# Mutating a nanobody against a bacterial carrier domain-containing protein

The target is a bacterial carrier domain-containing protein.

Target sequence: MLNLEQQIKDAMQQVAELSDCQLVESINPDTLLLECGLDSLGYAMLVAQLEEDLGYDPFTELALDTYPSTFAEFLAMYQQCANN

Starting nanobody, numbered sequentially along the chain: EVQLVESGGGLVQPGGSLRLSCAASGFTISLSDVIGWVRRAPGKGEELVAYIILLFGDTWYADSVKGRFTISADISKNTAYLQMNSLRVEDTAVYYCARLRLLSYPDYNADYWGQGTLVTVSS

Predicted structure:
């Protein structure tokens, strides 16, 4: 739980560095994903990186058909799969 | 078995249209996927034509096709599409569908490829 949020933020930083993007200074629960500094391609790379790191992909595991808007929603998807 | 199967290629006159389909089997296309189209023409090598990032529905097109081609996906049918309008002779190629893994921008890798469908644009 505690480590999952930090793992996601660390992976976001790794993706930003590979993409020559700059993340915002602070990512809060209300922060909109598309305002964090990554674009949609960056988020696809993030999900691929997290699958490598964590061993699961919530979009596949939960068969999601909706997009998360905020960091809190994104984190919650990963938390749901981690508890299963 | 994991497969991507292209269809819809053929012979068309310049200015014509074709719609390519890419049906996935053995896996389910999800929001985490990036599906793309790559073409190979004799003597011209490989060119990434378009991709769709399902997570937010964003698309990308090579300058050579921008405004003429449209990529889309229907997750409920496990299928991606490439609508090709205003076709030109230089669009003649074998078109491959791929599930892309973008590990190092702007370079790409793919873990699944189709066998290709031939598009010939000729008067």
């Amino acid at each position: 739980m505690l480590n999952l949020e930090q793992q996601i933020k660390d992976a976001m930083q790794q993706v930003a560095e590979l993409s020559d993007c700059q993340l915002v200074e602070s990512i809060n629960p209300d922060t909109l994903l598309l305002e964090c500094g990554l674009d949609s391609l960056g988020y696809a790379m993030l999900v691929a990186q997290l699958e490598e790191d964590l061993g699961y992909d919530p979009f596949t595991e939960l068969a999601l058909d909706t997009y998360p808007s905020t960091f809190a929603e994104f984190l919650a998807m990963y938390q749901q799969c981690a508890n299963n | 078995e994991v497969q991507l199967v292209e269809s819809g290629g053929g012979l068309v006159q310049p200015g014509g249209s074709l719609r390519l389909s890419c049906a996935a089997s053995g896996f389910t296309i999800s929001l985490s996927d990036v599906i793309g189209w790559v073409r190979r023409a004799p003597g011209k090598g490989e060119e990434l034509v378009a991709y769709i990032i399902l997570l937010f529905g964003d698309t990308w097109y090579a300058d050579s096709v921008k405004g003429r081609f449209t990529i889309s996906a229907d997750i409920s049918k496990n299928t991606a599409y490439l609508q090709m309008n205003s076709l030109r002779v230089e669009d003649t190629a074998v078109y491959y569908c791929a599930r892309l893994r973008l590990l190092s921008y702007p370079d790409y890798n793919a873990d699944y490829w189709g066998q290709g469908t031939l598009v010939t644009v000729s008067s």

All structures and binding effects here come from computation rather than measurement.

## Round 1: Val31, Tyr55 and Gln57

The binder gets valine in place of Leu31, tyrosine in place of Leu55 and glutamine in place of Gly57. In CDR1, Leu31 contacts target Phe59, Asp65, Thr66 and Tyr67. In CDR2, Leu55 contacts target Tyr43, Phe59 and Tyr67, while Gly57 hydrogen-bonds to Tyr67 through its backbone.

Introducing these mutations is predicted to lower binding, so the starting design remains the current lead. No reliable bound arrangement emerges, leaving the cause unclear.

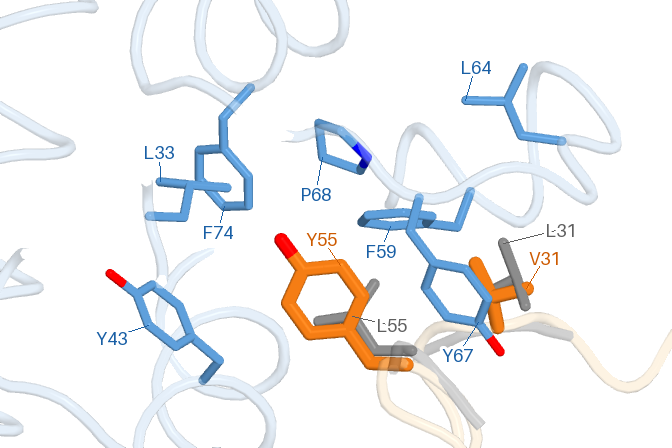
Valine in place of Leu31 and tyrosine in place of Leu55 near target Tyr43, Phe59 and Tyr67, with old side chains gray, new ones orange and target residues blue. Each close-up shows one of several predicted models, with close polar atoms joined by dashes; the discussion ignores those that don't recur across predictions.

## Round 2: Phe102

Phenylalanine goes in place of Leu102, a CDR3 residue that only grazes target Met45.

When it is introduced, the modelled complex is tighter, and this becomes the current lead. The ring rests against target Leu41 and Met45, and binder Ser104 gains contact with target Leu18. The larger side chain probably covers this hydrophobic helical surface more fully.

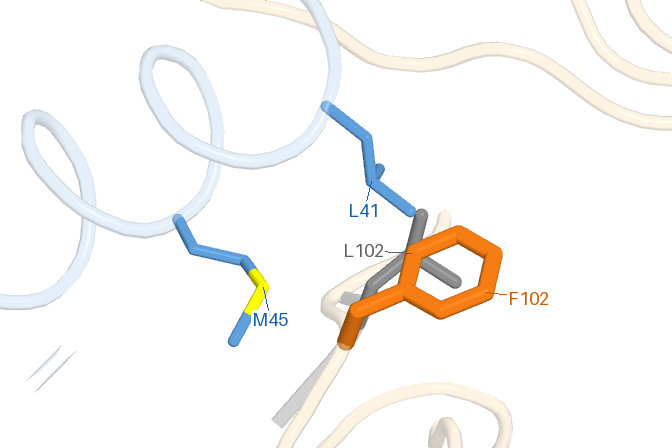
Phenylalanine in place of Leu102, beside target Leu41 and Met45.

## Round 3: Thr32

Threonine goes in place of Ser32 in CDR1. The serine touches target Val47 and Phe59 and hydrogen-bonds to target Asp57.

Status of this mutation: predicted affinity diminished versus the current lead, so serine stays. Threonine keeps the packing but loses the hydrogen bond, perhaps because its extra methyl misdirects the hydroxyl. Binder Ser104 also trades packing against target Leu18 for a bond to its backbone.

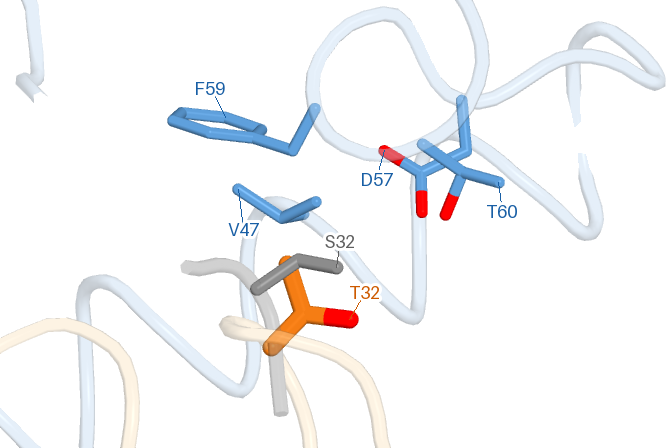
Threonine in place of Ser32, with target Val47, Asp57 and Phe59.

## Round 4: Tyr56

Tyrosine goes in place of Phe56, whose ring extends from CDR2 to target Leu34, Ser40, Tyr43 and Tyr67.

So here's the deal with this variant: it is predicted to bind about the same, and phenylalanine stays. Tyrosine keeps those contacts and adds a hydrogen bond to the backbone of target Pro68. That bond may only repay the cost of stripping water from the hydroxyl.

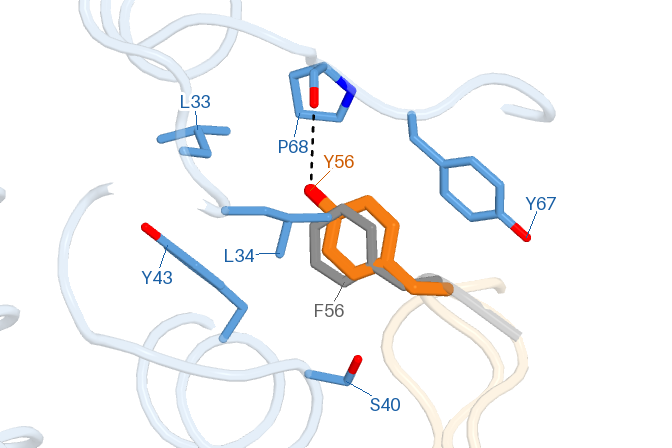
Tyrosine in place of Phe56, among target Leu34, Tyr43, Tyr67 and Pro68.

## Round 5: Arg105

Arginine goes in place of Tyr105 in CDR3. The tyrosine lies against target Leu41 and shares a backbone-to-backbone hydrogen bond with target Leu18.

In silico, this should raise affinity, and it is carried forward. Arginine loses the Leu18 bond but keeps Leu41, touches and hydrogen-bonds to target Ser19, and forms a salt bridge with target Asp39. Binder Phe56 also reaches target Leu33. The charge pairing is a likely source of the gain.

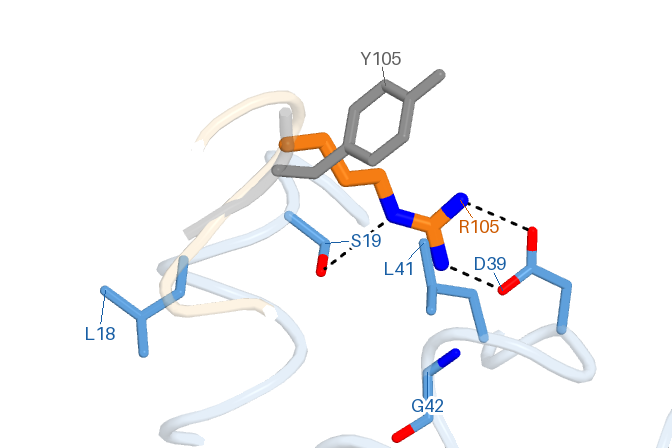
Arginine in place of Tyr105, with target Ser19, Asp39 and Leu41.

## Round 6: Met31, Ala57 and Gly58

The binder takes methionine in place of Leu31, alanine in place of Gly57 and glycine in place of Asp58. Leu31 contacts target Phe59, Asp65, Thr66 and Tyr67, Gly57 now has no consistent partner, and Asp58 touches and hydrogen-bonds to target Ser40.

Bottom line on this trio: improved predicted binding, and all three join the current lead. Met31 keeps leucine's partners, and Ala57 brushes Ser40 and Tyr67. The backbones of binder Leu55, Phe56 and Gly58 now hydrogen-bond to Ser40. Binder Ile53 gains target Ala44, while binder Ser30 loses its bond to target Thr60. CDR2 plausibly settles closer around Ser40, though no single mutation can be credited.

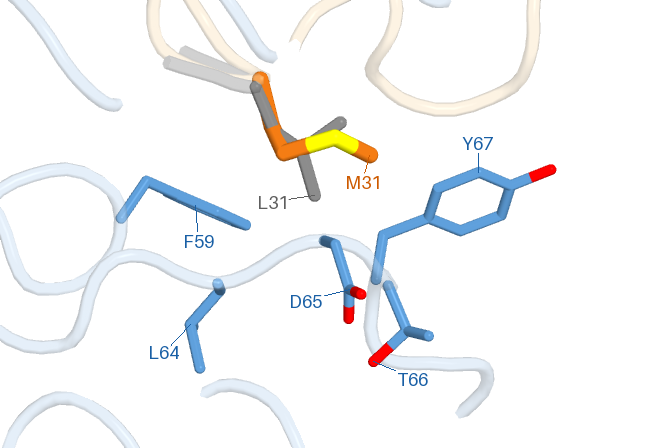
Methionine in place of Leu31, with target Phe59, Asp65, Thr66 and Tyr67.

## Round 7: Gly104

Glycine goes in place of Ser104, a CDR3 residue resting against target Leu18.

Introducing it is expected to leave binding intact, and the current lead is unchanged. Glycine only skims target Leu18 and Met45, which suggests that the serine's contact contributes little.

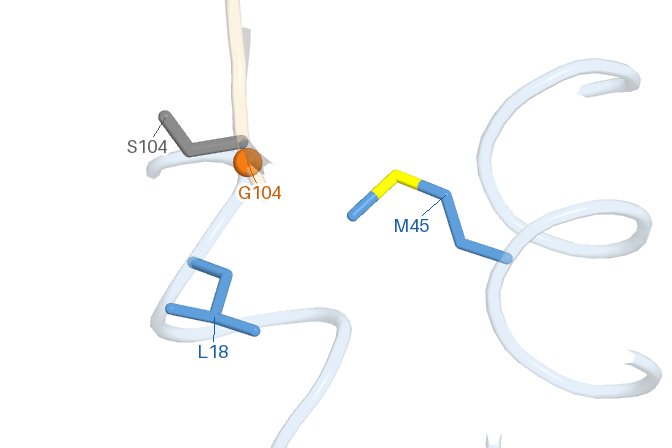
Glycine in place of Ser104, near target Leu18 and Met45.

## Round 8: Gly32, Arg51 and Leu56

The binder gets glycine in place of Ser32, arginine in place of Tyr51 and leucine in place of Phe56. Ser32 contacts target Val47, and Tyr51 in CDR2 grazes target Leu41. Phe56 sits among target Leu33, Leu34, Ser40, Tyr43 and Tyr67.

When these are introduced, the modelled complex is far weaker, so they are dropped. Gly32 and Arg51 make only glancing contacts. Leu56 keeps the ring's neighbours, but positions 55 and 56 lose their backbone bonds to Ser40. Binder Met31 also loses target Asp65, and binder Leu55 loses Tyr67. A loosened CDR2 may explain the decline.

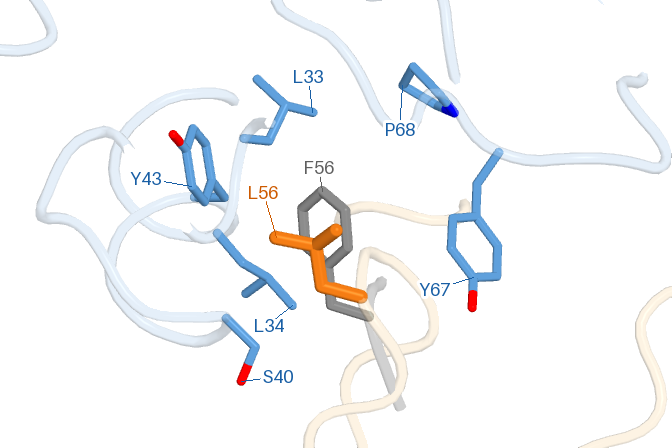
Leucine in place of Phe56, among target Leu33, Leu34, Ser40 and Tyr43.

## Round 9: Met102

Methionine goes in place of binder Phe102, which covers target Leu41 and Met45.

Status of the swap: predicted affinity sharply diminished, so phenylalanine stays. Methionine reaches only Leu41, and binder Arg105 loses contact with target Ser19. Since leucine also fares worse here, a broad, rigid ring seems to matter beyond hydrophobicity alone.

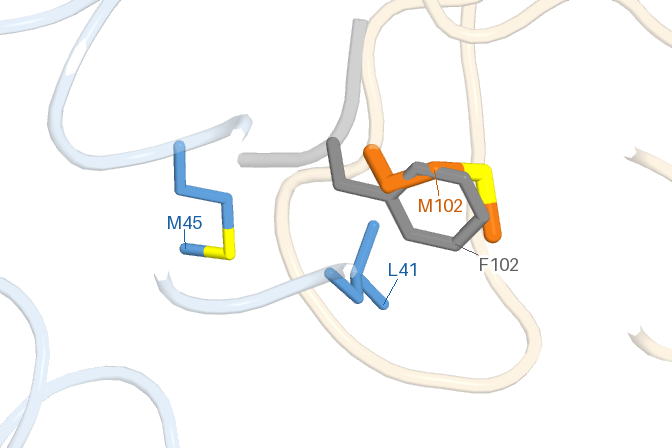
Methionine in place of Phe102, beside target Leu41 and Met45.

## Round 10: Met103

Methionine goes in place of Leu103, a CDR3 residue in faint contact with target Leu18 and Met45.

Here's the deal with this one: computed binding is about the same, and leucine stays. Methionine's contacts are just as faint, so neither side chain appears to carry much of the interface.

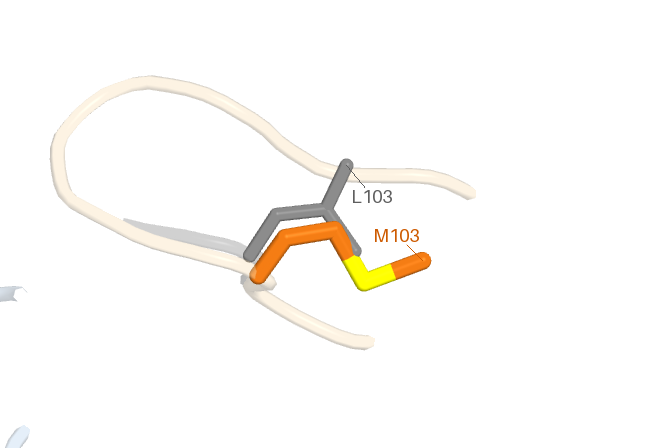
Methionine in place of Leu103, with no target residue near enough to draw.

## Round 11: Leu102, Gly104 and Tyr105

CDR3 takes leucine in place of Phe102, glycine in place of Ser104 and tyrosine in place of Arg105. Phe102 contacts target Leu41 and Met45, Ser104 meets target Leu18, and Arg105 engages target Ser19, Asp39 and Leu41.

In silico, this set should lower affinity greatly, and it is discarded. Leu102 and Tyr105 hold only Leu41, and Gly104 brushes Met45, although binder Ser30 regains its bond to target Thr60. Glycine alone is neutral in round 7, so undoing rounds 2 and 5 is the likely cause.

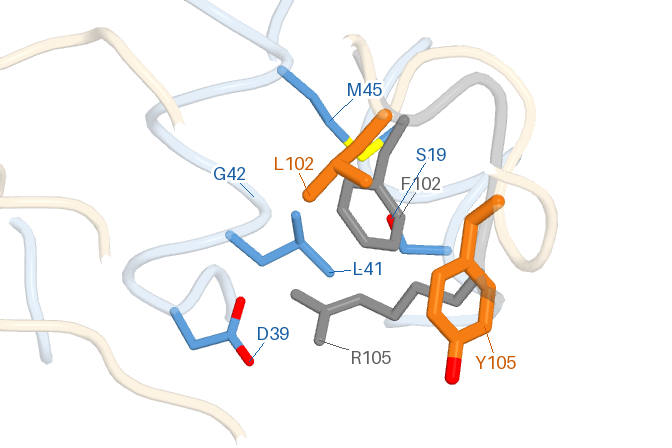
Tyrosine in place of Arg105 and leucine in place of Phe102, with target Asp39, Leu41 and Met45.

## Round 12: Leu30, Thr55 and Val105

The binder gets leucine in place of Ser30, threonine in place of Leu55 and valine in place of Arg105. Ser30 in CDR1 skims target Asp57, Phe59 and Thr60. Leu55 contacts target Tyr43, Phe59 and Tyr67 and bonds to Ser40, while Arg105 engages target Ser19, Asp39 and Leu41.

Bottom line on the combination: much poorer predicted binding, and the current lead stands. There is no trustworthy bound structure to inspect, but valine cannot form a salt bridge, and threonine probably suits the aromatic patch poorly.

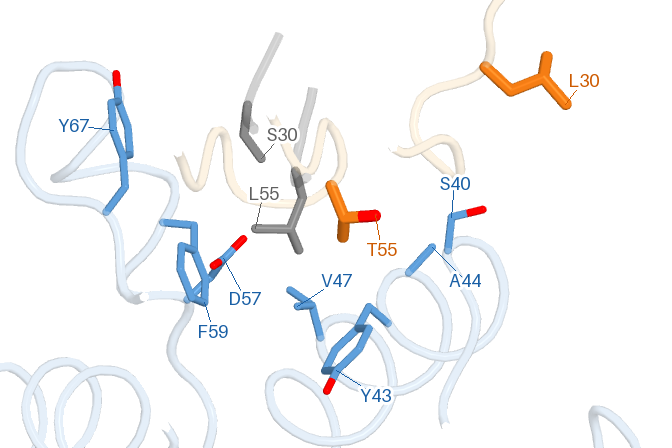
Threonine in place of Leu55 and leucine in place of Ser30, with target Tyr43, Asp57, Phe59 and Tyr67.

## Round 13: Thr30

Threonine goes in place of binder Ser30, which lightly contacts target Asp57, Phe59 and Thr60.

Introducing it is predicted to leave binding intact, and serine is kept. Threonine settles against Thr60, but this contact is probably too peripheral to matter.

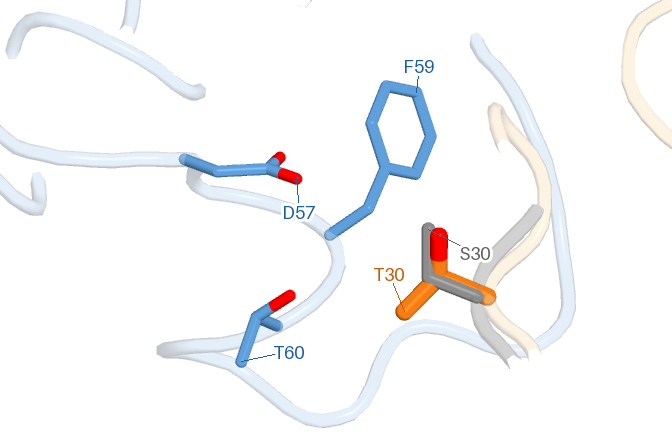
Threonine in place of Ser30, near target Asp57, Phe59 and Thr60.

## Round 14: Ser105

Serine goes in place of binder Arg105, which lies along target Ser19 and Leu41 and pairs with Asp39.

When serine is introduced, the computed complex is weaker, so arginine stays. Serine merely grazes target Leu18 and Met45. Binder Leu103 gains target Ala48 and Glu52, while binder Ile53 and Ser104 lose target Ala44 and Leu18, respectively. Without arginine's reach and charge, the binder appears to shift.

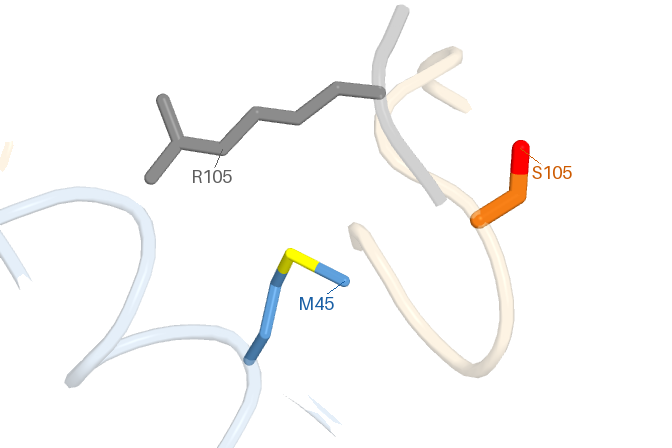
Serine in place of Arg105, with target Met45 and the old binder overlaid on the new pose.

## Round 15: Tyr30, Phe55 and Tyr57

The binder takes tyrosine in place of Ser30, phenylalanine in place of Leu55 and tyrosine in place of Ala57. Ser30 skims target Asp57, Phe59 and Thr60, Leu55 lies against target Tyr43, Phe59 and Tyr67, and Ala57 brushes target Ser40 and Tyr67.

Status of these aromatics: predicted affinity greatly diminished, and none is kept. Tyr30 meets Thr60, and Tyr57 meets Tyr67. Phe55 keeps its backbone bond to Ser40 but trades Tyr67 for target Phe74. Binder Ile53 loses target Ala44, and binder Phe56 loses its Ser40 bond. The combined bulk may unseat CDR2.

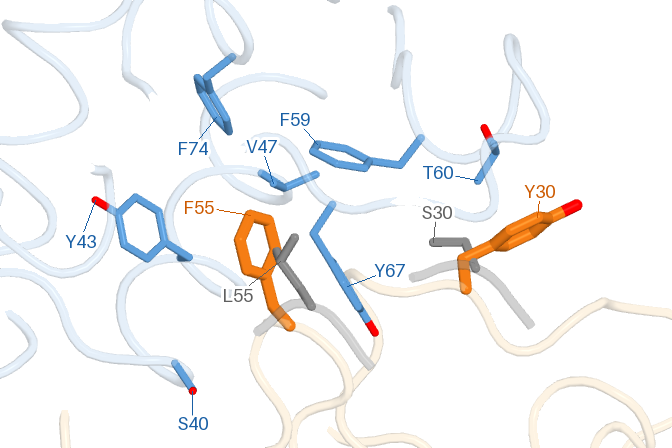
Phenylalanine in place of Leu55 and tyrosine in place of Ser30, with target Tyr43, Phe59, Thr60 and Phe74.

## Round 16: Arg51, Glu54 and Lys55

CDR2 gets arginine in place of Tyr51, glutamate in place of Leu54 and lysine in place of Leu55. Tyr51 grazes target Leu41, Leu54 grazes target Tyr67, and Leu55 occupies the target's aromatic patch.

The deal with this variant is that it is predicted to bind far worse, so it is set aside. No dependable binding geometry emerges. Burying a lysine charge among aromatic rings could be costly, but that effect is not isolated.

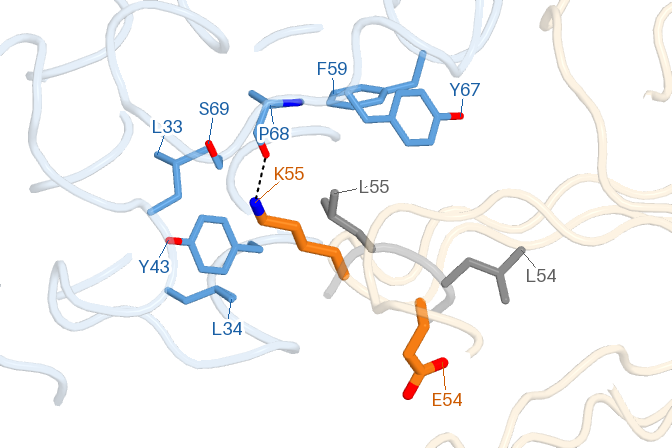
Lysine in place of Leu55 and glutamate in place of Leu54, near target Tyr43, Phe59 and Tyr67.

## Round 17: Met53, Val54 and Thr57

CDR2 takes methionine in place of Ile53, valine in place of Leu54 and threonine in place of Ala57. Ile53 contacts target Ser40, Leu41 and Ala44. Leu54 and Ala57 both brush target Tyr67, and Ala57 also skims Ser40.

In silico, these mutations should lower affinity steeply, and the current lead stays. Met53 loses Ala44, Val54 and Thr57 have no lasting contacts, and the backbone bonds from binder positions 55, 56 and 58 to Ser40 disappear. A change in loop shape is a plausible cause.

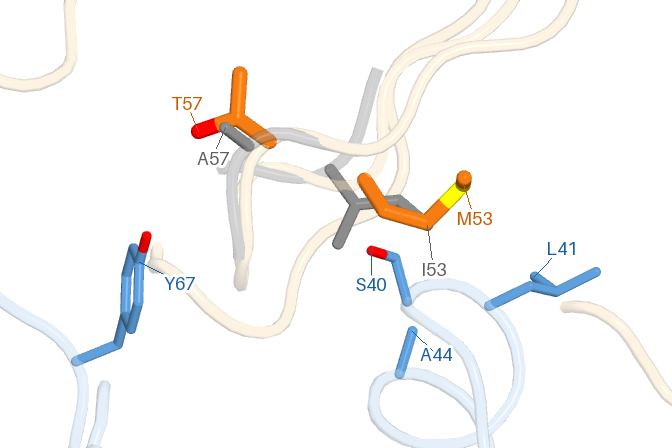
Methionine in place of Ile53 and threonine in place of Ala57, with target Ser40, Leu41, Ala44 and Tyr67.

## What the predictions favor

The best design comes from round 6 and carries Met31, Ala57, Gly58, Phe102 and Arg105. It is predicted to bind far better than the start, with moderate confidence in the modelled interface.

Final sequence: EVQLVESGGGLVQPGGSLRLSCAASGFTISMSDVIGWVRRAPGKGEELVAYIILLFAGTWYADSVKGRFTISADISKNTAYLQMNSLRVEDTAVYYCARLRFLSRPDYNADYWGQGTLVTVSS

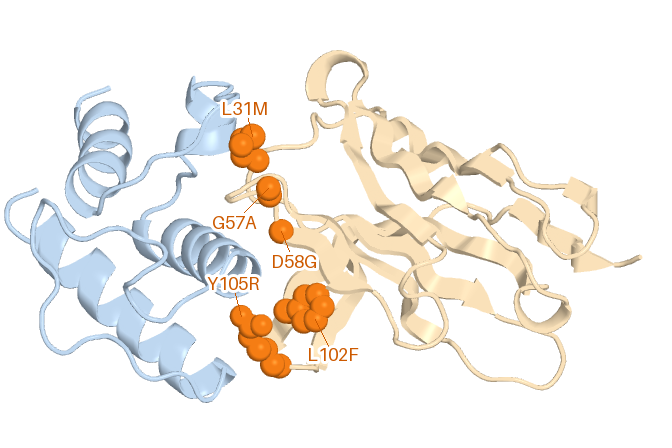
The whole final complex, with the target pale blue, the binder pale orange and side chains that differ from the start as orange spheres.

The predictions favor a CDR2 that presents its backbone to target Ser40 at positions 55, 56 and 58, as it does with small residues at 57 and 58. Around those bonds, binder Ile53 meets target Leu41 and Ala44, and binder Leu55 meets target Tyr43, Phe59 and Tyr67. Either phenylalanine or tyrosine suits position 56.

In CDR1, the favored design has hydrophobic Met31 against target Phe59 and Tyr67, and serine rather than threonine at 32. CDR3 offers the clearest single-mutation gains: phenylalanine at 102 over target Leu41 and Met45, and a long, positive arginine at 105 reaching target Asp39. Binder positions 30, 103 and 104 tolerate the modest changes tried, without benefit.

The predictions argue against leucine or methionine at 102 and against giving up the salt bridge at 105. They also disfavor replacing Leu55 or loading CDR2 with charge or bulk, though that evidence comes only from combined mutations.